Designing a minibinder for the carrier domain of roqA

How can a helical binder hold a surface that mixes charge, loop backbone and greasy side chains? This site, on the carrier domain of the nonribosomal peptide synthase roqA from Penicillium rubens, has aspartates and glycines in its loops, beside helices bearing phenylalanine, methionine and leucine. Polar groups need partners to replace the water they lose, while nonpolar ones need a close fit. All structures and binding effects described here are computed predictions, not laboratory measurements.

The target sequence is: KPTTEQERFVRASFATALSLNEEAIGMDDSFFALGGDSITAMRVLTLCRRRNMAISMQEFLSKNTVTLFCKHVILIQ

The starting binder, 88 residues long, is: SNLTPEEKNEVIEIAQEITREELKEVKEPMQGLRKDYQILKTAIKNSSSGETRAKLQAKFDRVNKLLEKYFVKDLKLVIRLIYLRALQ

Modelled complex:
């Protein structure tokens, strides 16, 4: 369950990209195990970048849960 | 090296078909791994023994690494399809 605004947004971005309800996205569930692929991953990165949260695709490969994503995202200002 | 536009398009279409077949070969194992992921996740949650949980966790970690490996292949193949489409 998300505790920060960043976690809420990233979880929502996973849900949007995967066409799932947010409730189906566990904070420690692998994006790829939830059905993610390279196209939906690109969409997550695009959605998050619009909110000034950047992570490379290489980093997302290993930081692929909402929790891990939020720990490793770089805030762009 | 001087192909007609029609010959170039034929080569591109053949490359696209080969790439789509390779992508199917990547997506099929991923489906099985996703099922394994959910089974192991539930089994870990329900386990009552530390030894059993540790063995299940090792299998779960291996499934996650394999999913990552197949995702890398998926990504390379999708990028190739995007590139080939742009040539047309």
């Amino acid at each position: 369950k998300p505790t920060t605004e960043q976690e809420r947004f990233v979880r929502a971005s996973f849900a949007t990209a995967l066409s799932l309800n947010e409730e189906a996205i566990g904070m420690d569930d692998s994006f790829f195990a939830l059905g993610g692929d390279s196209i939906t991953a690109m969409r997550v990165l695009t959605l998050c970048r619009r909110r000034n949260m950047a992570i490379s695709m290489q980093e997302f490969l290993s930081k692929n849960t909402v929790t891990l994503f939020c720990k490793h995202v770089i805030l762009i200002q | 090296s001087n192909l007609t536009p029609e010959e170039k398009n034929e080569v591109i279409e053949i490359a696209q078909e080969i790439t789509r077949e390779e992508l199917k070969e990547v997506k099929e194992p991923m489906q099985g791994l996703r099922k394994d992921y959910q089974i192991l996740k539930t089994a870990i949650k329900n386990s009552s023994s530390g030894e059993t949980r540790a063995k299940l966790q090792a299998k779960f970690d291996r499934v996650n690494k394999l999913l990552e490996k197949y995702f890398v292949k998926d990504l390379k193949l999708v990028i190739r399809l995007i590139y080939l489409r742009a040539l047309q």

The binder's first helix faces the target's loop from Asp29 to Asp37, and its second reaches the neighboring helices. Each variant is compared with the parent sequence, meaning the best binder so far, and every substitution is in the binder.

Is Arg34 to Asn with Leu67 to Asp a gain or a loss for binding? A predicted loss. In the parent, Arg34 on the first helix hydrogen-bonds to the backbone of target Phe32 and Gly36 and lies against Ala33 and Gly35. Leu67, on the second helix, also rests on target Ala33. The variant cannot be placed reliably, but asparagine may be too short, and aspartate brings charge to a nonpolar contact.

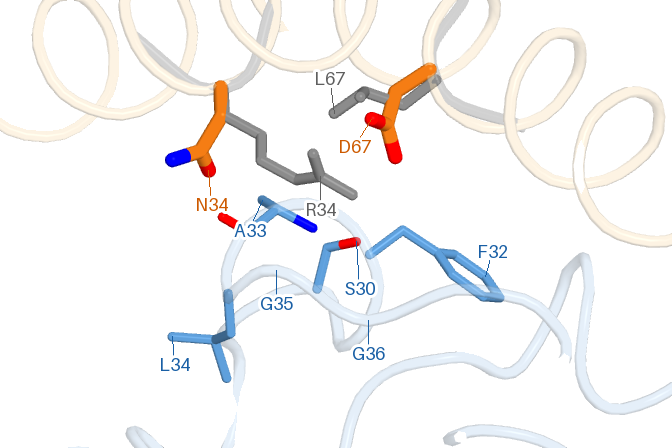
Arg34 to Asn and Leu67 to Asp are laid onto the parent's pose near target Phe32, Ala33 and Gly36, with old side chains gray, new ones orange and target residues blue. Dashes in these pictures mark polar contacts in a single prediction; some don't hold up in repeat predictions, and the text doesn't count them.

Does Asn64 to Phe with Phe71 to Leu strengthen, weaken or preserve binding? It weakens it, by this computed estimate. Binder Asn64 only grazes target Ser30, whereas Phe71, on the second helix, spreads across target Phe32, Asp37, Ser38, Ala41, Met57 and Leu61. No dependable pose emerges, and either substitution could be responsible.

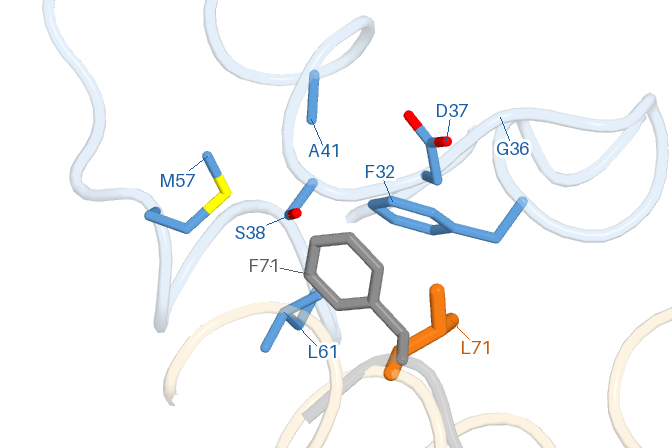
Phe71 to Leu is shown among target Phe32, Ser38, Met57 and Leu61.

Does Tyr37 to Trp compromise binding? No, predicted binding is about level, and the parent stays. Tyr37, on the first helix, hydrogen-bonds to the backbone of target Ser30 and leans on Ser30 and Ala33. Tryptophan gives up that bond and lies against target Asp29 and Ala33. Meanwhile, binder Glu68 leaves target Leu61 and hydrogen-bonds to target Asn64. These exchanges may roughly cancel.

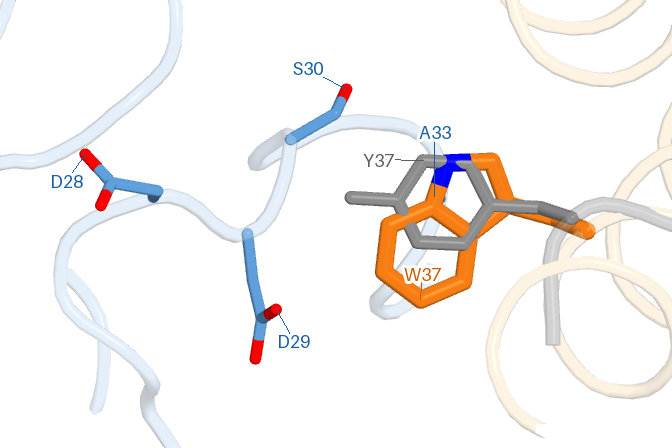
Tyr37 to Trp is shown beside target Asp29, Ser30 and Ala33.

If built, would a variant with Arg34 to Phe and Leu75 to Val beat the parent? Probably not; it is predicted to fall far short. Its position on the target is uncertain. Phenylalanine cannot donate arginine's hydrogen bonds, and the shorter valine may miss target Ser38, which Leu75 touches from the second helix.

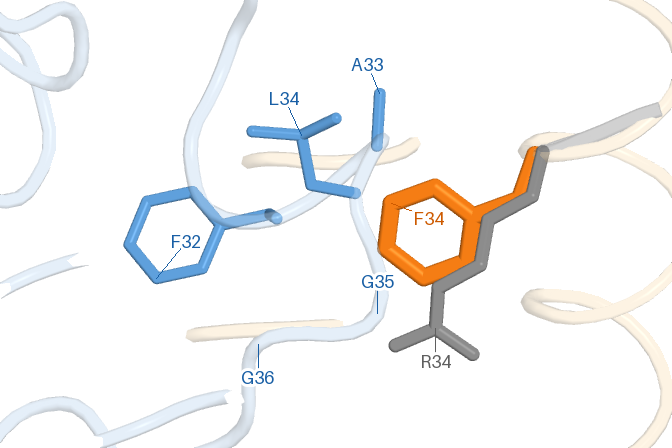
Arg34 to Phe is laid onto the parent's pose by target Phe32, Ala33 and Gly36.

Is Arg34 to Lys with Asp74 to Glu a gain or a loss? Seemingly a large loss, in the model, with no reliable pose. Asp74, on the second helix, hydrogen-bonds to both the side chain and the backbone of target Ser38. Each substitution keeps its charge, which suggests that reach and shape matter for at least one of these positions.

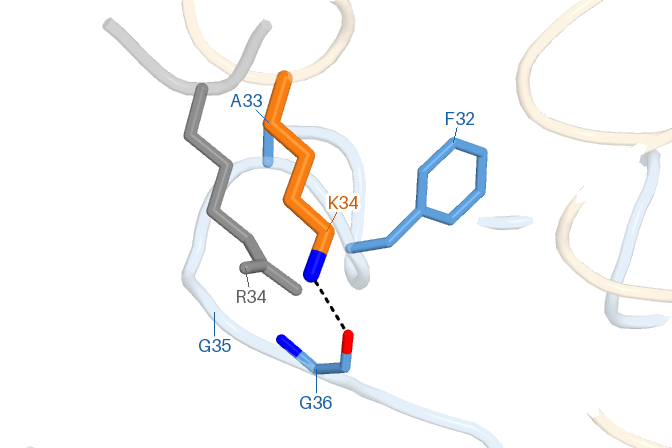
Arg34 to Lys is shown near target Phe32, Gly35 and Gly36.

What is the best estimate for Glu68 to Ile with Phe71 to Ala: stronger, weaker or unchanged binding? Much stronger, by prediction, and this variant becomes the parent. Glu68 rested on target Leu61, while isoleucine only brushes target Leu61, Ser62 and Asn64. Ala71 keeps just target Phe32 from phenylalanine's broad footprint. Binder Leu75 now reaches target Met57, Val72 eases off target Leu61, and Asp74 sits near the like charge of target Asp37.

The contacts alone do not explain the gain. Removing a bulky ring may let the helix settle, or removing a charge beside a leucine may help, but the two effects cannot be separated.

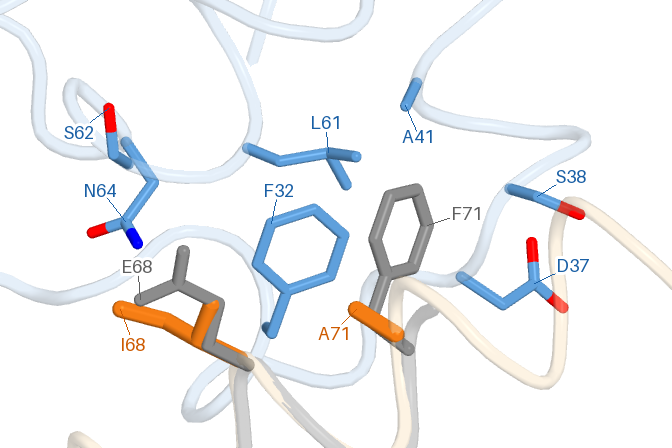
Phe71 to Ala and Glu68 to Ile are shown with target Phe32, Leu61, Ser62 and Asn64.

Does Tyr37 to Asn with Ile68 to Tyr compromise binding? Yes, severely, according to the prediction. Asn37 still touches target Ala33 but loses both the hydrogen bond and the packing at target Ser30. Tyr68 lies more fully against target Leu61 and Ser62 than isoleucine does. Losing the ring at 37 may outweigh that, or tyrosine may itself fit poorly.

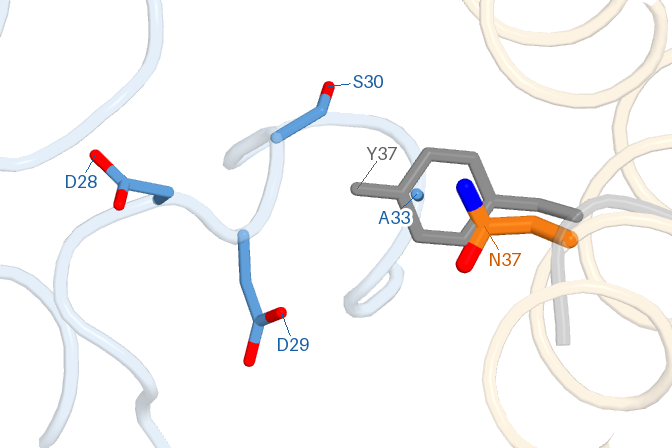
Tyr37 to Asn is shown beside target Asp29, Ser30 and Ala33.

Would Arg34 to Tyr with Ile68 to Leu outdo the parent? Probably not; it is expected to bind far less well, and the model cannot settle on a pose. Leucine is a modest change at a light contact. Suspicion falls more on Tyr34, whose rigid ring and hydroxyl are unlikely to reproduce arginine's bonds to the target loop.

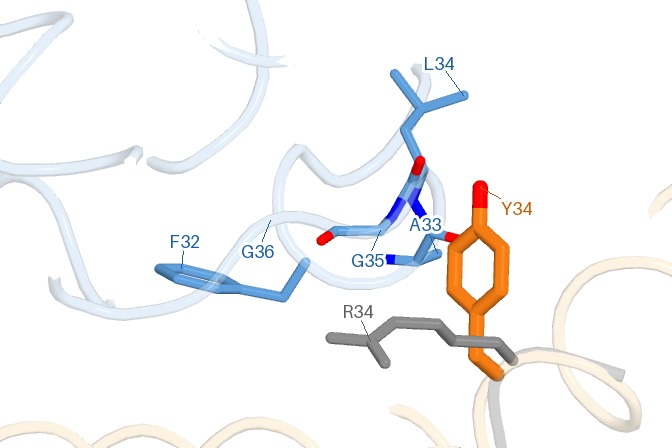
Arg34 to Tyr is laid onto the parent's pose near target Phe32, Gly35 and Gly36.

Is Leu67 to Thr with Asp74 to Pro a gain or a loss? A large predicted loss, without a trustworthy pose. Threonine offers target Ala33 less nonpolar surface than leucine. Proline cannot supply aspartate's side-chain bonds to target Ser38, and it may also distort the second helix.

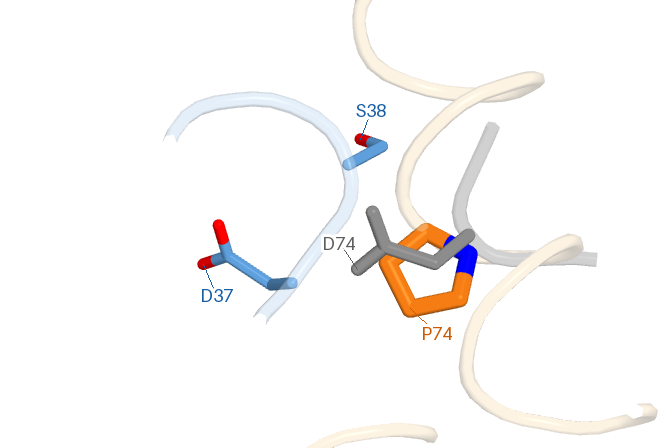
Asp74 to Pro is laid onto the parent's pose beside target Asp37 and Ser38.

Does Lys27 to Phe with Ala71 to Leu strengthen, weaken or preserve binding? It weakens it, by the modelled estimate. Lys27, on the first helix, forms a salt bridge with target Asp37, whereas phenylalanine finds no lasting partner. Leu71 keeps target Phe32 and adds Leu61. Binder Leu67 gains target Phe32, Ile68 presses on target Leu61, Leu75 makes a backbone hydrogen bond to target Ser38, and Asp74 is no longer close to target Asp37. The lost salt bridge or the added bulk at 71 may outweigh all of this.

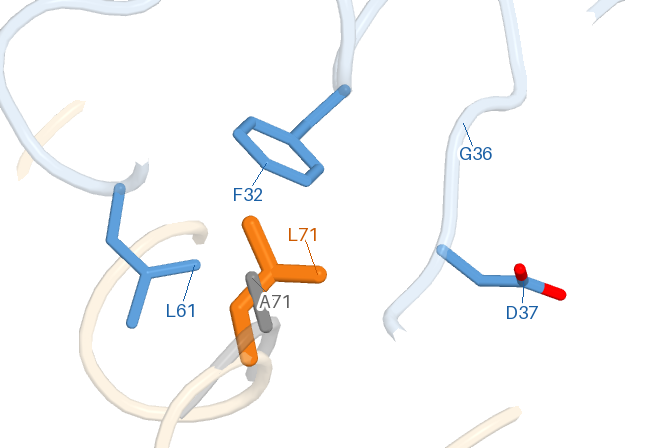
Ala71 to Leu is shown with target Phe32, Asp37 and Leu61.

Is binding compromised by Tyr37 to Leu with Asp74 to Val? Yes, predicted binding drops sharply, and no convincing pose appears. Neither new side chain can hydrogen-bond as the old ones do to target Ser30 and Ser38. Valine would remove the like charge near target Asp37, but any relief seems insufficient.

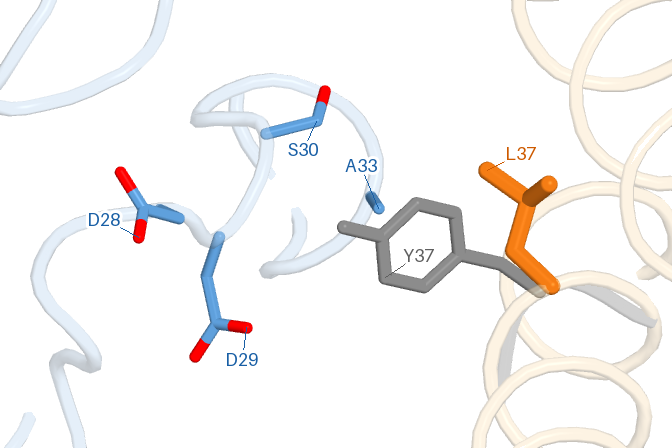
Tyr37 to Leu is laid onto the parent's pose near target Asp29, Ser30 and Ala33.

If built, would a variant with Val72 to Trp and Leu75 to Trp beat the parent? Most likely yes, by prediction, and it becomes the new parent. Val72 hardly reaches target Leu61, but Trp72 lies against target Gln58 and Leu61. Trp75 keeps leucine's contacts with target Ser38 and Met57 and adds Met42 and Leu61. Broad rings plausibly suit this largely nonpolar patch, although the credit belongs to the pair.

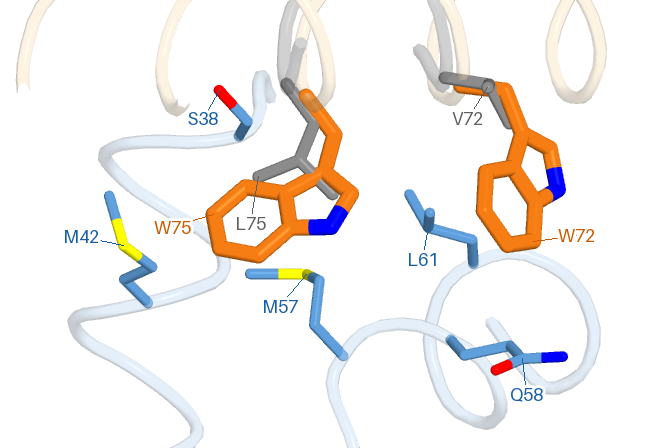
Leu75 to Trp and Val72 to Trp are shown against target Met42, Met57, Gln58 and Leu61.

Is Gln38 to Tyr with Ala71 to Ile a gain or a loss? Seemingly a loss, as computed. On the first helix, Tyr38 rests on target Ala33, which glutamine only skims. Ile71 adds target Leu61 to its Phe32 contact, binder Leu67 reaches target Phe32, and Ile68 settles against both. Extra contact again fails to help. Bulk at 71 may hold the helix in a less favorable position, though Tyr38 could also be at fault.

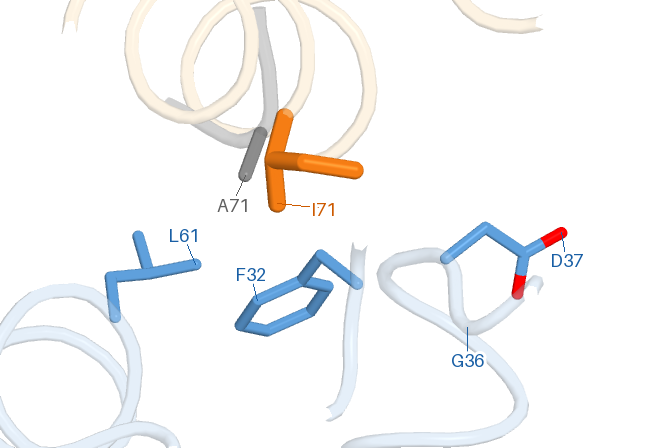
Ala71 to Ile is shown with target Phe32, Asp37 and Leu61.

Does Arg62 to Lys strengthen, weaken or preserve binding? It roughly preserves it, by this prediction, and the parent is kept. Neither side chain at this second-helix position makes a sustained contact with the target, and the charge is unchanged.

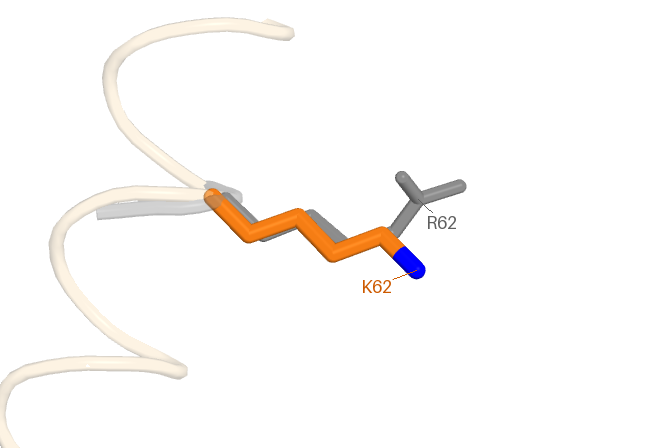
Arg62 to Lys is shown with no target residue close enough to draw.

Does Arg34 to Lys on its own compromise binding? Yes, and the predicted loss is large. Lysine still lies against target Ala33 and Gly35, but the hydrogen bonds to the backbone of target Phe32 and Gly36 disappear. Arginine's flat guanidinium group can bridge separate backbone carbonyls, which lysine's amine apparently cannot do here. This fits the poor showing of every variant that replaces Arg34.

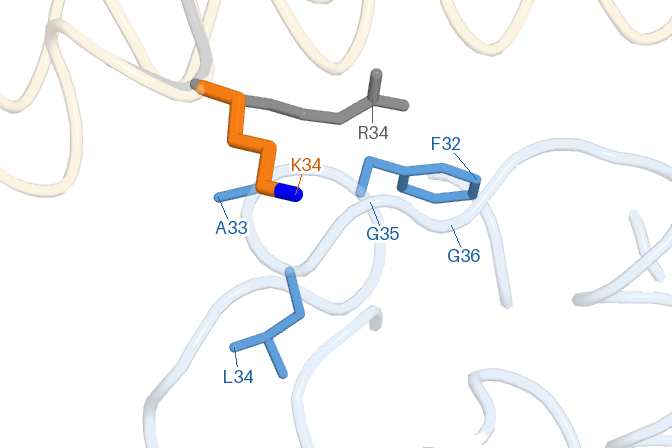
Arg34 to Lys is shown against target Phe32, Ala33, Gly35 and Gly36.

Would Lys41 to Tyr with Val78 to Ala outperform the parent? Probably not; predicted binding falls far short. Lys41, on the first helix, forms a salt bridge with target Asp29, while tyrosine holds no steady contact. Val78, on the second, rests on target Ile39, while alanine merely grazes target Ser38. Opposite ends of the interface each lose a contact, and either loss could matter.

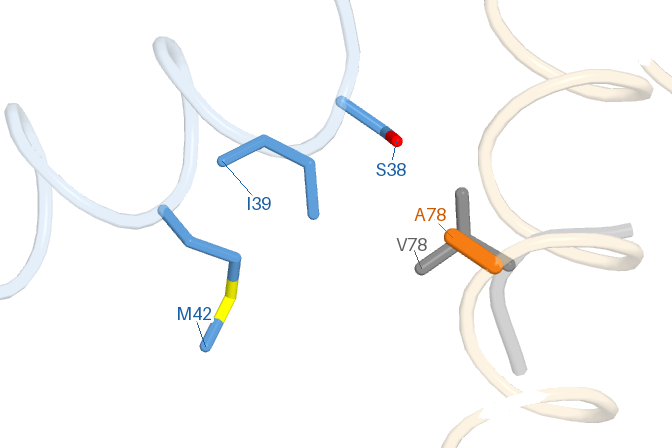
Val78 to Ala is shown near target Ser38, Ile39 and Met42.

Is Tyr37 to Trp a gain or a loss in the present parent? A predicted gain, and it is carried forward. As before, tryptophan trades tyrosine's hydrogen bond and packing at target Ser30 for contact with target Asp29, while keeping Ala33. That trade was neutral in the starting binder. The local contacts do not explain the difference, but the remodelled second helix may now favor the larger ring.

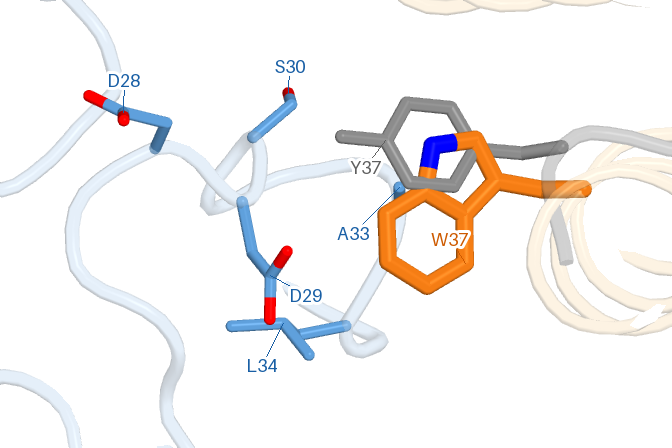
Tyr37 to Trp is shown with target Asp29, Ser30 and Ala33.

This last variant is the best overall, with a confidently modelled interface and much stronger predicted binding than the start. It carries Tyr37 to Trp, Glu68 to Ile, Phe71 to Ala, Val72 to Trp and Leu75 to Trp.

The final sequence is: SNLTPEEKNEVIEIAQEITREELKEVKEPMQGLRKDWQILKTAIKNSSSGETRAKLQAKFDRVNKLLIKYAWKDWKLVIRLIYLRALQ

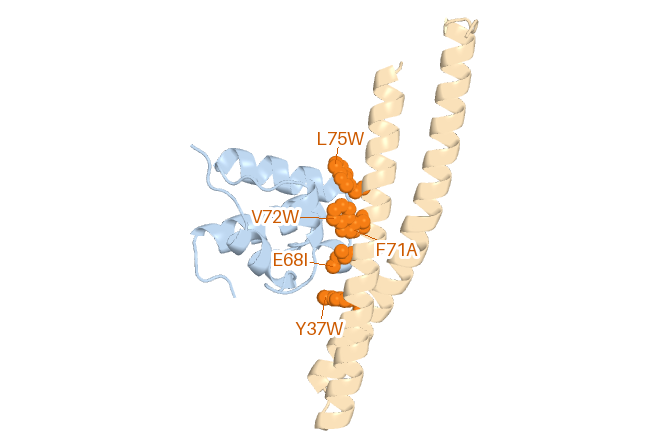
The whole final complex is shown with the target pale blue, the binder pale orange and side chains that differ from the start as orange spheres.

What, then, does this target want from a binder? On the first helix, the predictions most clearly favor arginine at 34, bonded to the backbone of target Phe32 and Gly36. They also favor an aromatic ring at 37 over target Ala33, with tryptophan ahead once the second helix is remodelled. Lys27 and Lys41 appear worth keeping opposite target Asp37 and Asp29.

On the second helix, they favor a small alanine at 71 against target Phe32, together with isoleucine at 68 by target Asn64. Tryptophans at 72 and 75 cover target Met42, Met57, Gln58 and Leu61. Asp74 supplies hydrogen bonds to target Ser38 despite the nearby negative charge, while Leu67 and Val78 give nonpolar cover to target Ala33 and Ile39. These preferences, like those for the lysines, rest on paired substitutions and are less certain individually.

The predictions argue against replacing Arg34, even with lysine, and more tentatively against removing the ring at 37, enlarging Ala71, or giving up the salt bridges or Asp74. They do not reward added contact for its own sake.